# Side-chain replacements in a minibinder against an ASCH domain protein

The target was an ASCH domain-containing protein from Ferroacidibacillus organovorans: MENVPQPRSLERLITDPMDTKKALDGSKRAQRRSKRYGDPGDRFTLAGHPFELTAVYTQQFRDISDEDAQKEGYETLSAYHRHLSEMHSNAHFGPDLTFWVHEFRAL

The starting design was a 93-residue minibinder: MKKIFEATFMTLEMDKDKKGKVTLYFKYKDKKKGERFIFKLKDVKKLYYKEIGNSYVYYLKDKNGKILMELEVKKQPFFDPNDLLEAIYEFLQ

In silico complex, binder last:
Amino acid sequence: MENVPQPRSLERLITDPMDTKKALDGSKRAQRRSKRYGDPGDRFTLAGHPFELTAVYTQQFRDISDEDAQKEGYETLSAYHRHLSEMHSNAHFGPDLTFWVHEFRAL
Amino acid sequence: MKKIFEATFMTLEMDKDKKGKVTLYFKYKDKKKGERFIFKLKDVKKLYYKEIGNSYVYYLKDKNGKILMELEVKKQPFFDPNDLLEAIYEFLQ
């Protein structure tokens, strides 16, 4: 399947339907990505609802905590790690793996 | 004009001169050398990617289907391949 150009990056911060549902019901307030999508104060929409980035920073895989997993919408770090392993079954998550954390709130 | 797409594991440097010569330079951050693609902006007709095995492969083609760029980017955690596709598209406008 050919994948052609699509709209701007911040609108694509959250693309998975379950993650969108969790953001809308308040159980998810952070999203991790391999690039920086924006700055604190930037606004975006999910399913027509407004949100605002509240913090943007880098983190390493070894530093993800239970609280971080809960911000992603998982009860525990173990649940979050299991999800990541299932989504990336042939990827290695080294402790030095670095990514951008985007925290947000509903407006 | 010069732009850079940056993720935690790679960069794509994009340069376009006044004569329409485009240079794209892809590099993984943990490697010393990257891959360079040089073509004329006027020749670009199609931009897309395909998921092939454990990689996303980005194609630029001319009107006859000649490959101007074939860039393989290995899948990485937390990476959305559409972000790189859009960055290249916007630069080539």
């Amino acid at each position: 399947m050919e994948n052609v150009p699509q709209p701007r990056s911040l609108e694509r911060l959250i693309t998975d339907p379950m993650d969108t549902k969790k953001a809308l019901d308040g159980s998810k307030r952070a999203q991790r990505r391999s690039k920086r999508y924006g700055d604190p104060g930037d606004r975006f929409t999910l399913a027509g609802h407004p949100f605002e980035l509240t913090a943007v920073y880098t983190q390493q895989f070894r530093d993800i905590s239970d609280e971080d997993a809960q911000k992603e919408g998982y009860e525990t770090l173990s649940a979050y790690h299991r999800h990541l392993s299932e989504m990336h079954s042939n990827a290695h998550f080294g402790p030095d793996l670095t990514f951008w954390v985007h925290e947000f709130r509903a407006l | 004009m010069k732009k850079i797409f940056e993720a935690t594991f790679m960069t794509l440097e994009m340069d376009k001169d006044k004569k329409g010569k485009v240079t794209l330079y892809f590099k993984y951050k943990d490697k010393k050398k990257g891959e360079r693609f040089i073509f004329k902006l006027k020749d670009v007709k199609k931009l897309y990617y395909k998921e092939i095995g454990n990689s996303y492969v980005y194609y630029l083609k001319d009107k006859n289907g000649k490959i101007l760029m074939e860039l393989e980017v290995k899948k990485q955690p937390f990476f959305d391949p559409n972000d790189l596709l859009e960055a290249i598209y916007e630069f080539l406008q």

Every structure and binding outcome described here came from computation, not measurement.

In the starting model, the target's N-terminal stretch ran past binder strand 5 and the binder helix. Binder Y49 made a backbone hydrogen bond with target N3, binder L85 and Y89 rested on target P5, and binder D80, D83 and E86 formed salt bridges with target R12. On the body of the target, binder loop residues T8, F9, P77 and F78 covered a patch that included target S34, L84, F93, L97 and F99.

Each step was compared with the parent sequence, meaning the best design up to that point.

## Step 1: T8D

The T8D binder was predicted to bind far more weakly than the starting design. Binder T8 had hydrogen-bonded to the backbone of target S34 and T98 and touched target F99. The variant could not be placed reliably on the target, so its contacts offered no explanation. T8 stayed.

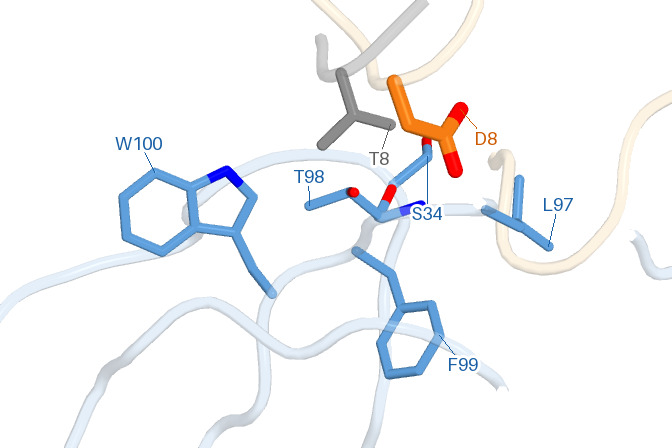
T8D near target S34, L97, T98 and F99, with the old side chain gray, the new one orange and target residues blue. Dashes in these pictures mark polar contacts in a single prediction; a bond that most other predictions lack is treated as absent in the text.

## Step 2: M10Q and N82Q

Modelled together, M10Q and N82Q appeared to enhance binding. In the binder helix, N82 had engaged only target R12. The longer glutamine still touched R12 and also hydrogen-bonded to the backbone of target V4 and Q6, plausibly steadying that stretch. Position 10, in strand 2, made no lasting contact before or after, but neither replacement was tested alone, so the credit could not be divided. Both entered the parent sequence.

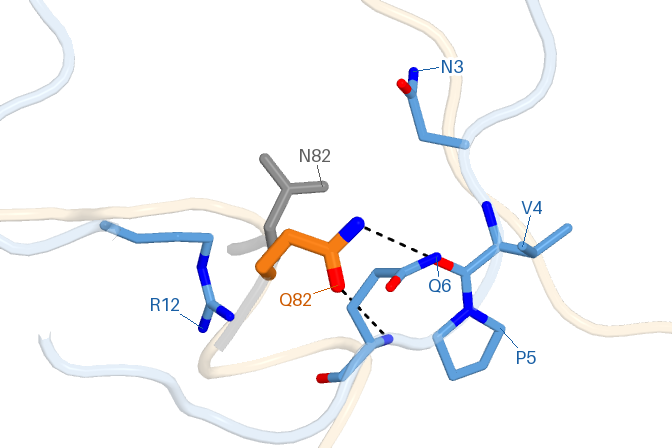
N82Q beside target V4, Q6 and R12.

## Step 3: F9M and Y48E

F9M with Y48E was expected to weaken binding greatly. Binder F9 had lain against target F93 and L97, whereas methionine kept only L97. In strand 5, Y48 had rested on target E2, while glutamate merely grazed target N3. Losing an aromatic contact and bringing like charges together could each have hurt. Neither replacement was kept.

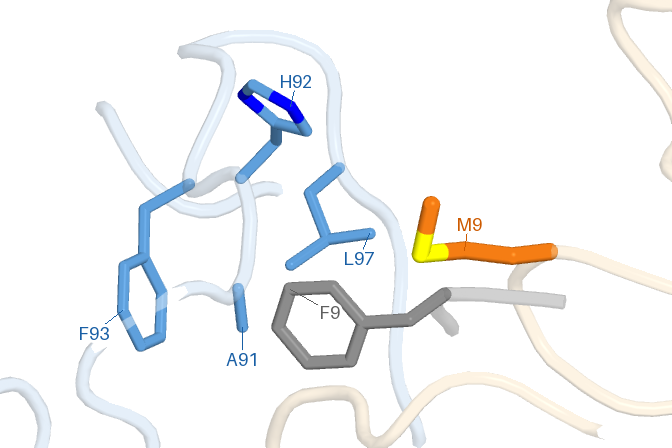
F9M beside target F93 and L97.

## Step 4: D30E and D80S

The variant with loop replacements D30E and D80S lost much of its predicted affinity. Binder D30 had no stable contact in this parent sequence, while D80 formed a salt bridge with target R12. Serine cannot supply that charge, but with two changes and no dependable model of the complex, the cause remained uncertain. Both were discarded.

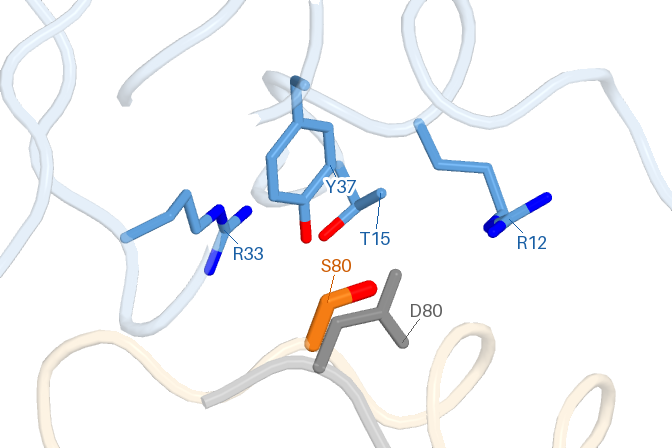
D80S near target R12, R33 and Y37.

## Step 5: L85M

Against the parent sequence, L85M was computed to be far worse. From the helix, binder L85 had pressed on target V4 and P5. Methionine held neither, and the backbone pairing of binder Y49 with target N3 disappeared too. Leucine's branched shape may have seated this stretch in a way that flexible methionine could not. L85 stayed.

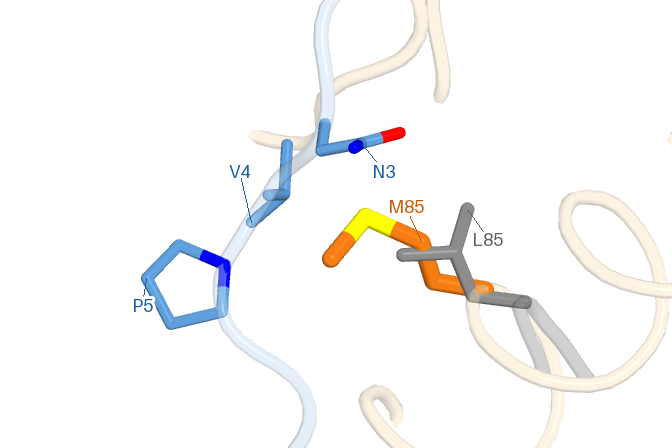
L85M beside target N3, V4 and P5.

## Step 6: P77Y

With P77Y, predicted binding fell sharply. Binder P77 had sat against target L84, H88 and F93. Tyrosine kept these partners and added target M87 and a backbone hydrogen bond to H88, although binder Q76 lost its contact with H88. The contacts did not readily explain so large a drop; perhaps proline's rigidity had shaped the loop. P77 was retained.

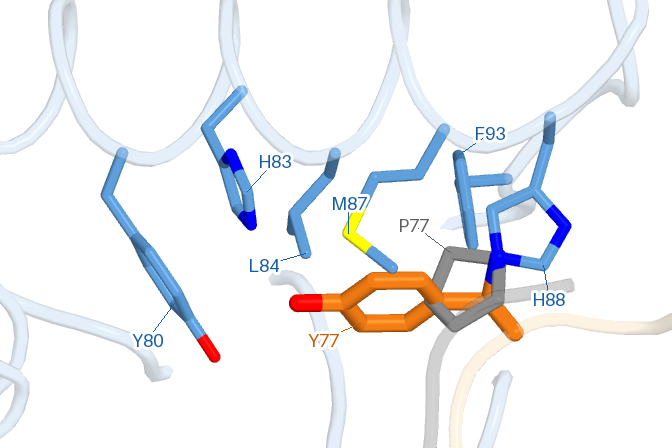
P77Y among target L84, M87, H88 and F93.

## Step 7: T8D in the Q10, Q82 background

Evaluated again, T8D gave a binder predicted to bind about as strongly as the parent sequence. Aspartate kept a hydrogen bond to target S34 and contact with target L97, but lost the bond to the target T98 backbone. The contrast with step 1 showed that a replacement's effect can depend on the rest of the sequence. It was not adopted.

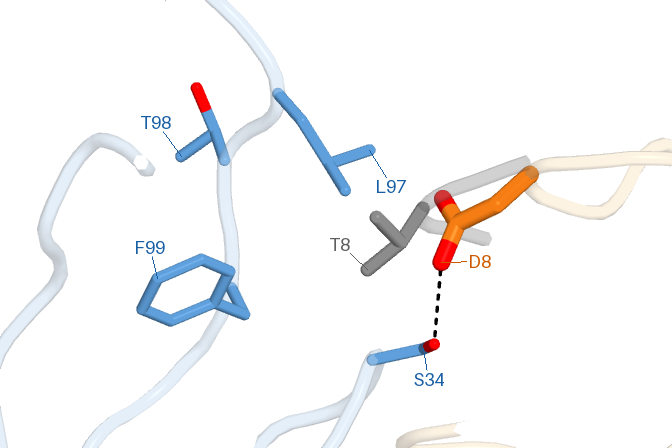
T8D beside target S34, L97 and T98.

## Step 8: N54Y

In the model, N54Y appeared to impair binding severely. Neither residue at this loop position touched the target consistently, yet binder K46, Y48 and Y49 lost interactions with target E2 and N3. The effect seemed indirect, and the contacts did not reveal its origin. N54 stayed.

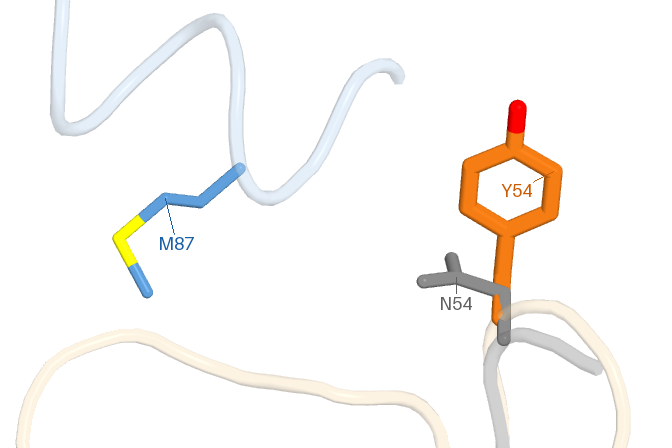
N54Y shown with target M87.

## Step 9: Q82Y

Q82Y was expected to weaken binding. Tyrosine still lay against target Q6 and R12 and found a hydrogen bond to target N3, but gave up glutamine's bonds to the target V4 and Q6 backbone. An amide with enough reach seemed the better match for that backbone, and Q82 remained.

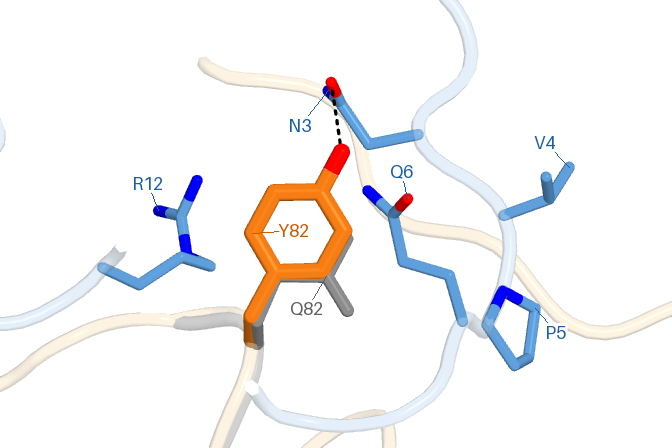
Q82Y near target N3, V4, Q6 and R12.

## Step 10: T8V

The T8V variant gained predicted affinity. Valine has threonine's branched shape, with a methyl in place of the hydroxyl. It gave up the hydrogen bonds to target S34 and T98 and nestled against target S34, L97 and F99. Since aspartate had been neutral at best, this partly hydrophobic patch seemed to reward nonpolar contact more than hydrogen bonding. Elsewhere, binder D30 gained a hydrogen bond to the target H92 backbone. V8 joined Q10 and Q82 in the parent sequence.

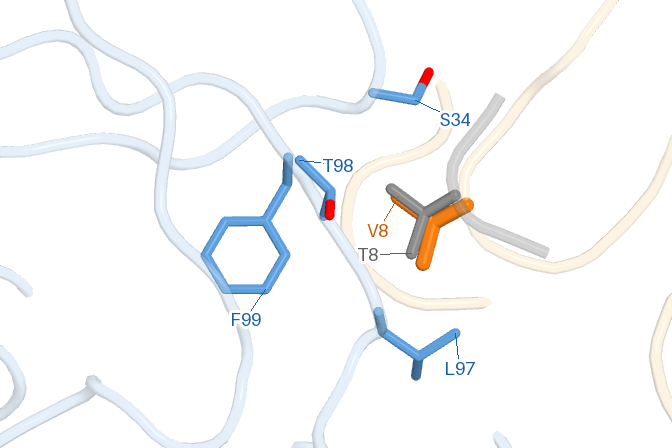
T8V beside target S34, L97 and F99.

## Step 11: D30E and E86I

Compared with the new parent sequence, D30E with E86I was predicted to be far worse. Binder E30 lost the hydrogen bond to target H92. In the helix, I86 touched target P5 through R8, where glutamate had touched Q6 and P7, but strand 5 rearranged and binder Y49 lost its backbone pairing with target N3. Either replacement could have been responsible, and both were dropped.

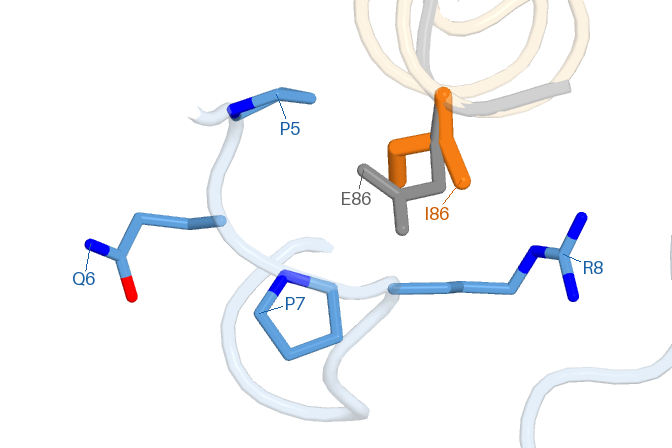
E86I alongside target P5, Q6, P7 and R8.

## Step 12: L47M and F79K

With L47M and F79K, computed binding went down steeply. Binder L47, in strand 5, had rested on target P5, and the backbone of loop residue F79 had hydrogen-bonded to target R33. No trustworthy bound arrangement emerged, leaving the loss unexplained. The parent sequence stood.

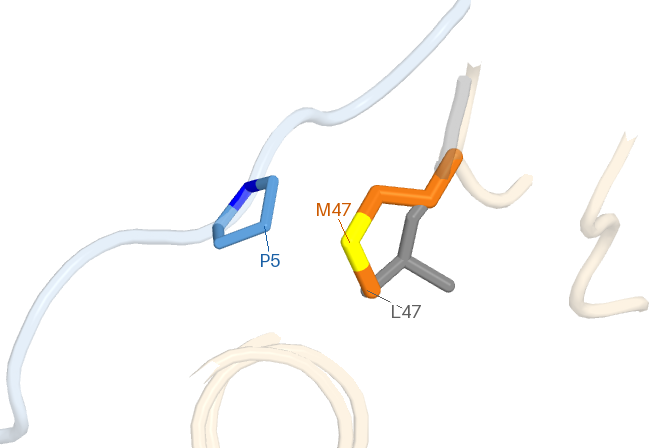
L47M near target P5, with the variant laid onto the earlier design's pose.

## Step 13: F9Y and K75A

The binder carrying F9Y and K75A was predicted to bind much more weakly. Binder F9 had fitted among target H88, A91, F93 and L97, whereas tyrosine engaged only target H92, hydrogen-bonding to its backbone. Loop position 75 only brushed the target before and after. The added hydroxyl may have suited the largely nonpolar patch poorly, though K75A could have contributed. Neither was kept.

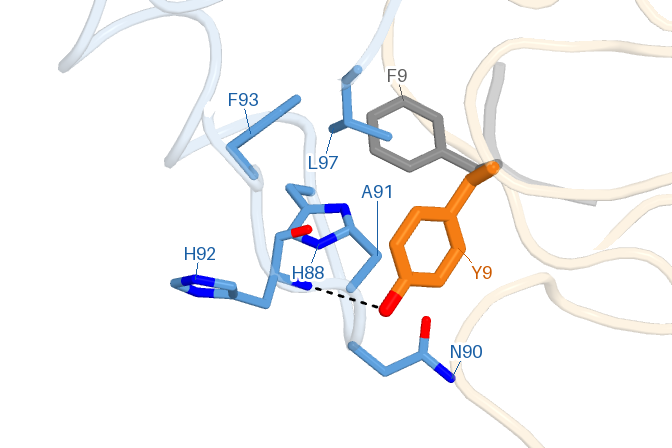
F9Y among target H88, A91, H92, F93 and L97.

## Step 14: D83Y

When modelled, D83Y appeared to impair binding. In the helix, binder D83 had made a salt bridge with target R8 and a hydrogen bond with target Y37. Tyrosine traded these for packing against target R8, K35 and Y37. A carboxylate probably suited this basic surface better, even though binder E90 picked up a salt bridge to R8. D83 stayed.

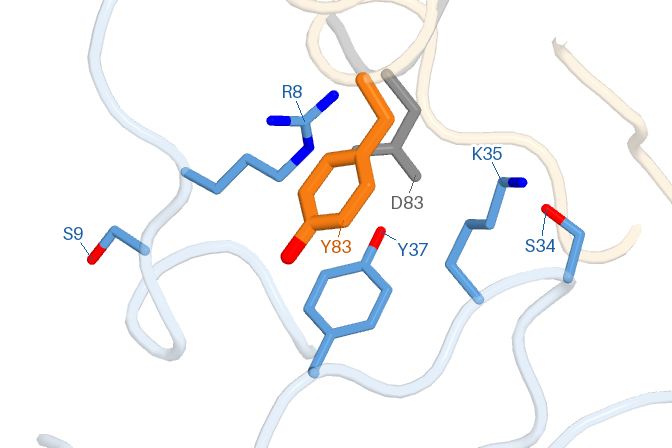
D83Y beside target R8, K35 and Y37.

## Step 15: L47F and K50E

L47F with K50E, both in strand 5, was expected to weaken binding greatly. Binder position 47 moved from target P5 to M1, and position 50 lost contact with target E2. The ring's bulk, the charge reversal near an acidic residue, or both may have displaced the target's N-terminus. The pair was rejected.

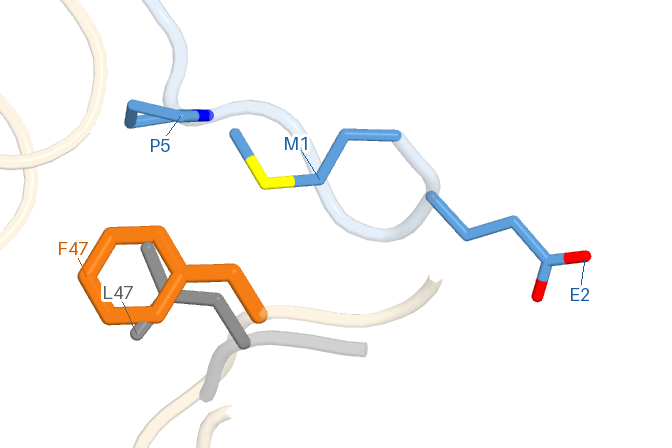
L47F near target M1, E2 and P5.

## Step 16: Y89A

The Y89A variant lost a great deal of predicted affinity. Both side chains at this helix position touched target P5, so no change of partner explained the result. Alanine presumably covered much less of the proline than the aromatic ring had. Y89 was retained.

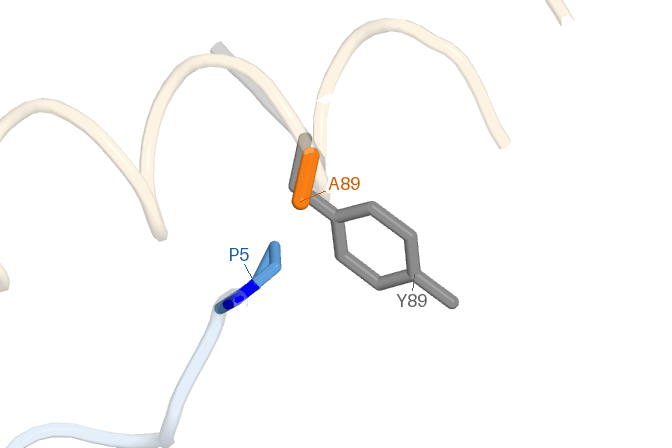
Y89A beside target P5.

## The final design

The best design carried T8V, M10Q and N82Q and was predicted to bind far better than the start, with a confidently modelled interface.

Its sequence was: MKKIFEAVFQTLEMDKDKKGKVTLYFKYKDKKKGERFIFKLKDVKKLYYKEIGNSYVYYLKDKNGKILMELEVKKQPFFDPQDLLEAIYEFLQ

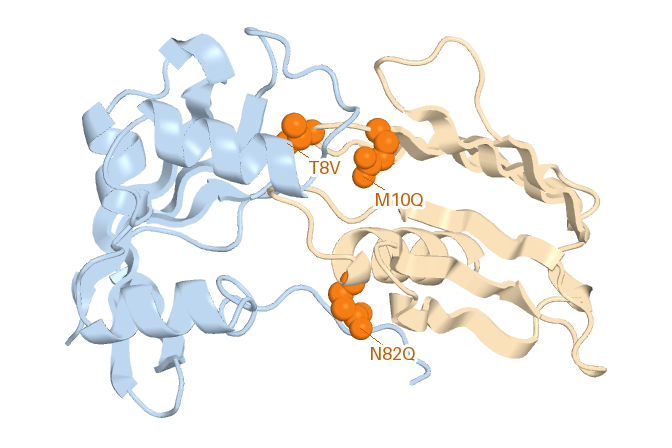
The final complex, with the target pale blue, the binder pale orange and the T8V, M10Q and N82Q side chains as orange spheres.

## What this target wanted from a binder

Along the target's N-terminal stretch, the predictions favored binder L47, L85 and Y89 around target P5, with glutamine at 82 reaching the target backbone. The backbone pairing of binder Y49 with target N3 vanished in several poorly rated variants and seemed worth preserving. Acidic residues at binder positions 80 and 83 complemented target R12, R8 and Y37.

On the body of the target, the predictions favored nonpolar binder loops: a small branched side chain at 8, phenylalanine at 9 and proline at 77. Binder F78 also made broad contact there, although it was never varied.

The predictions disfavored methionine at 85, alanine at 89 and tyrosine at 54, 77, 82 or 83, even where the larger ring touched more of the target. Changes at 9, 30, 47, 48, 50, 75, 79, 80 and 86 fared badly too, but were tried only in pairs, so the case against each was less certain.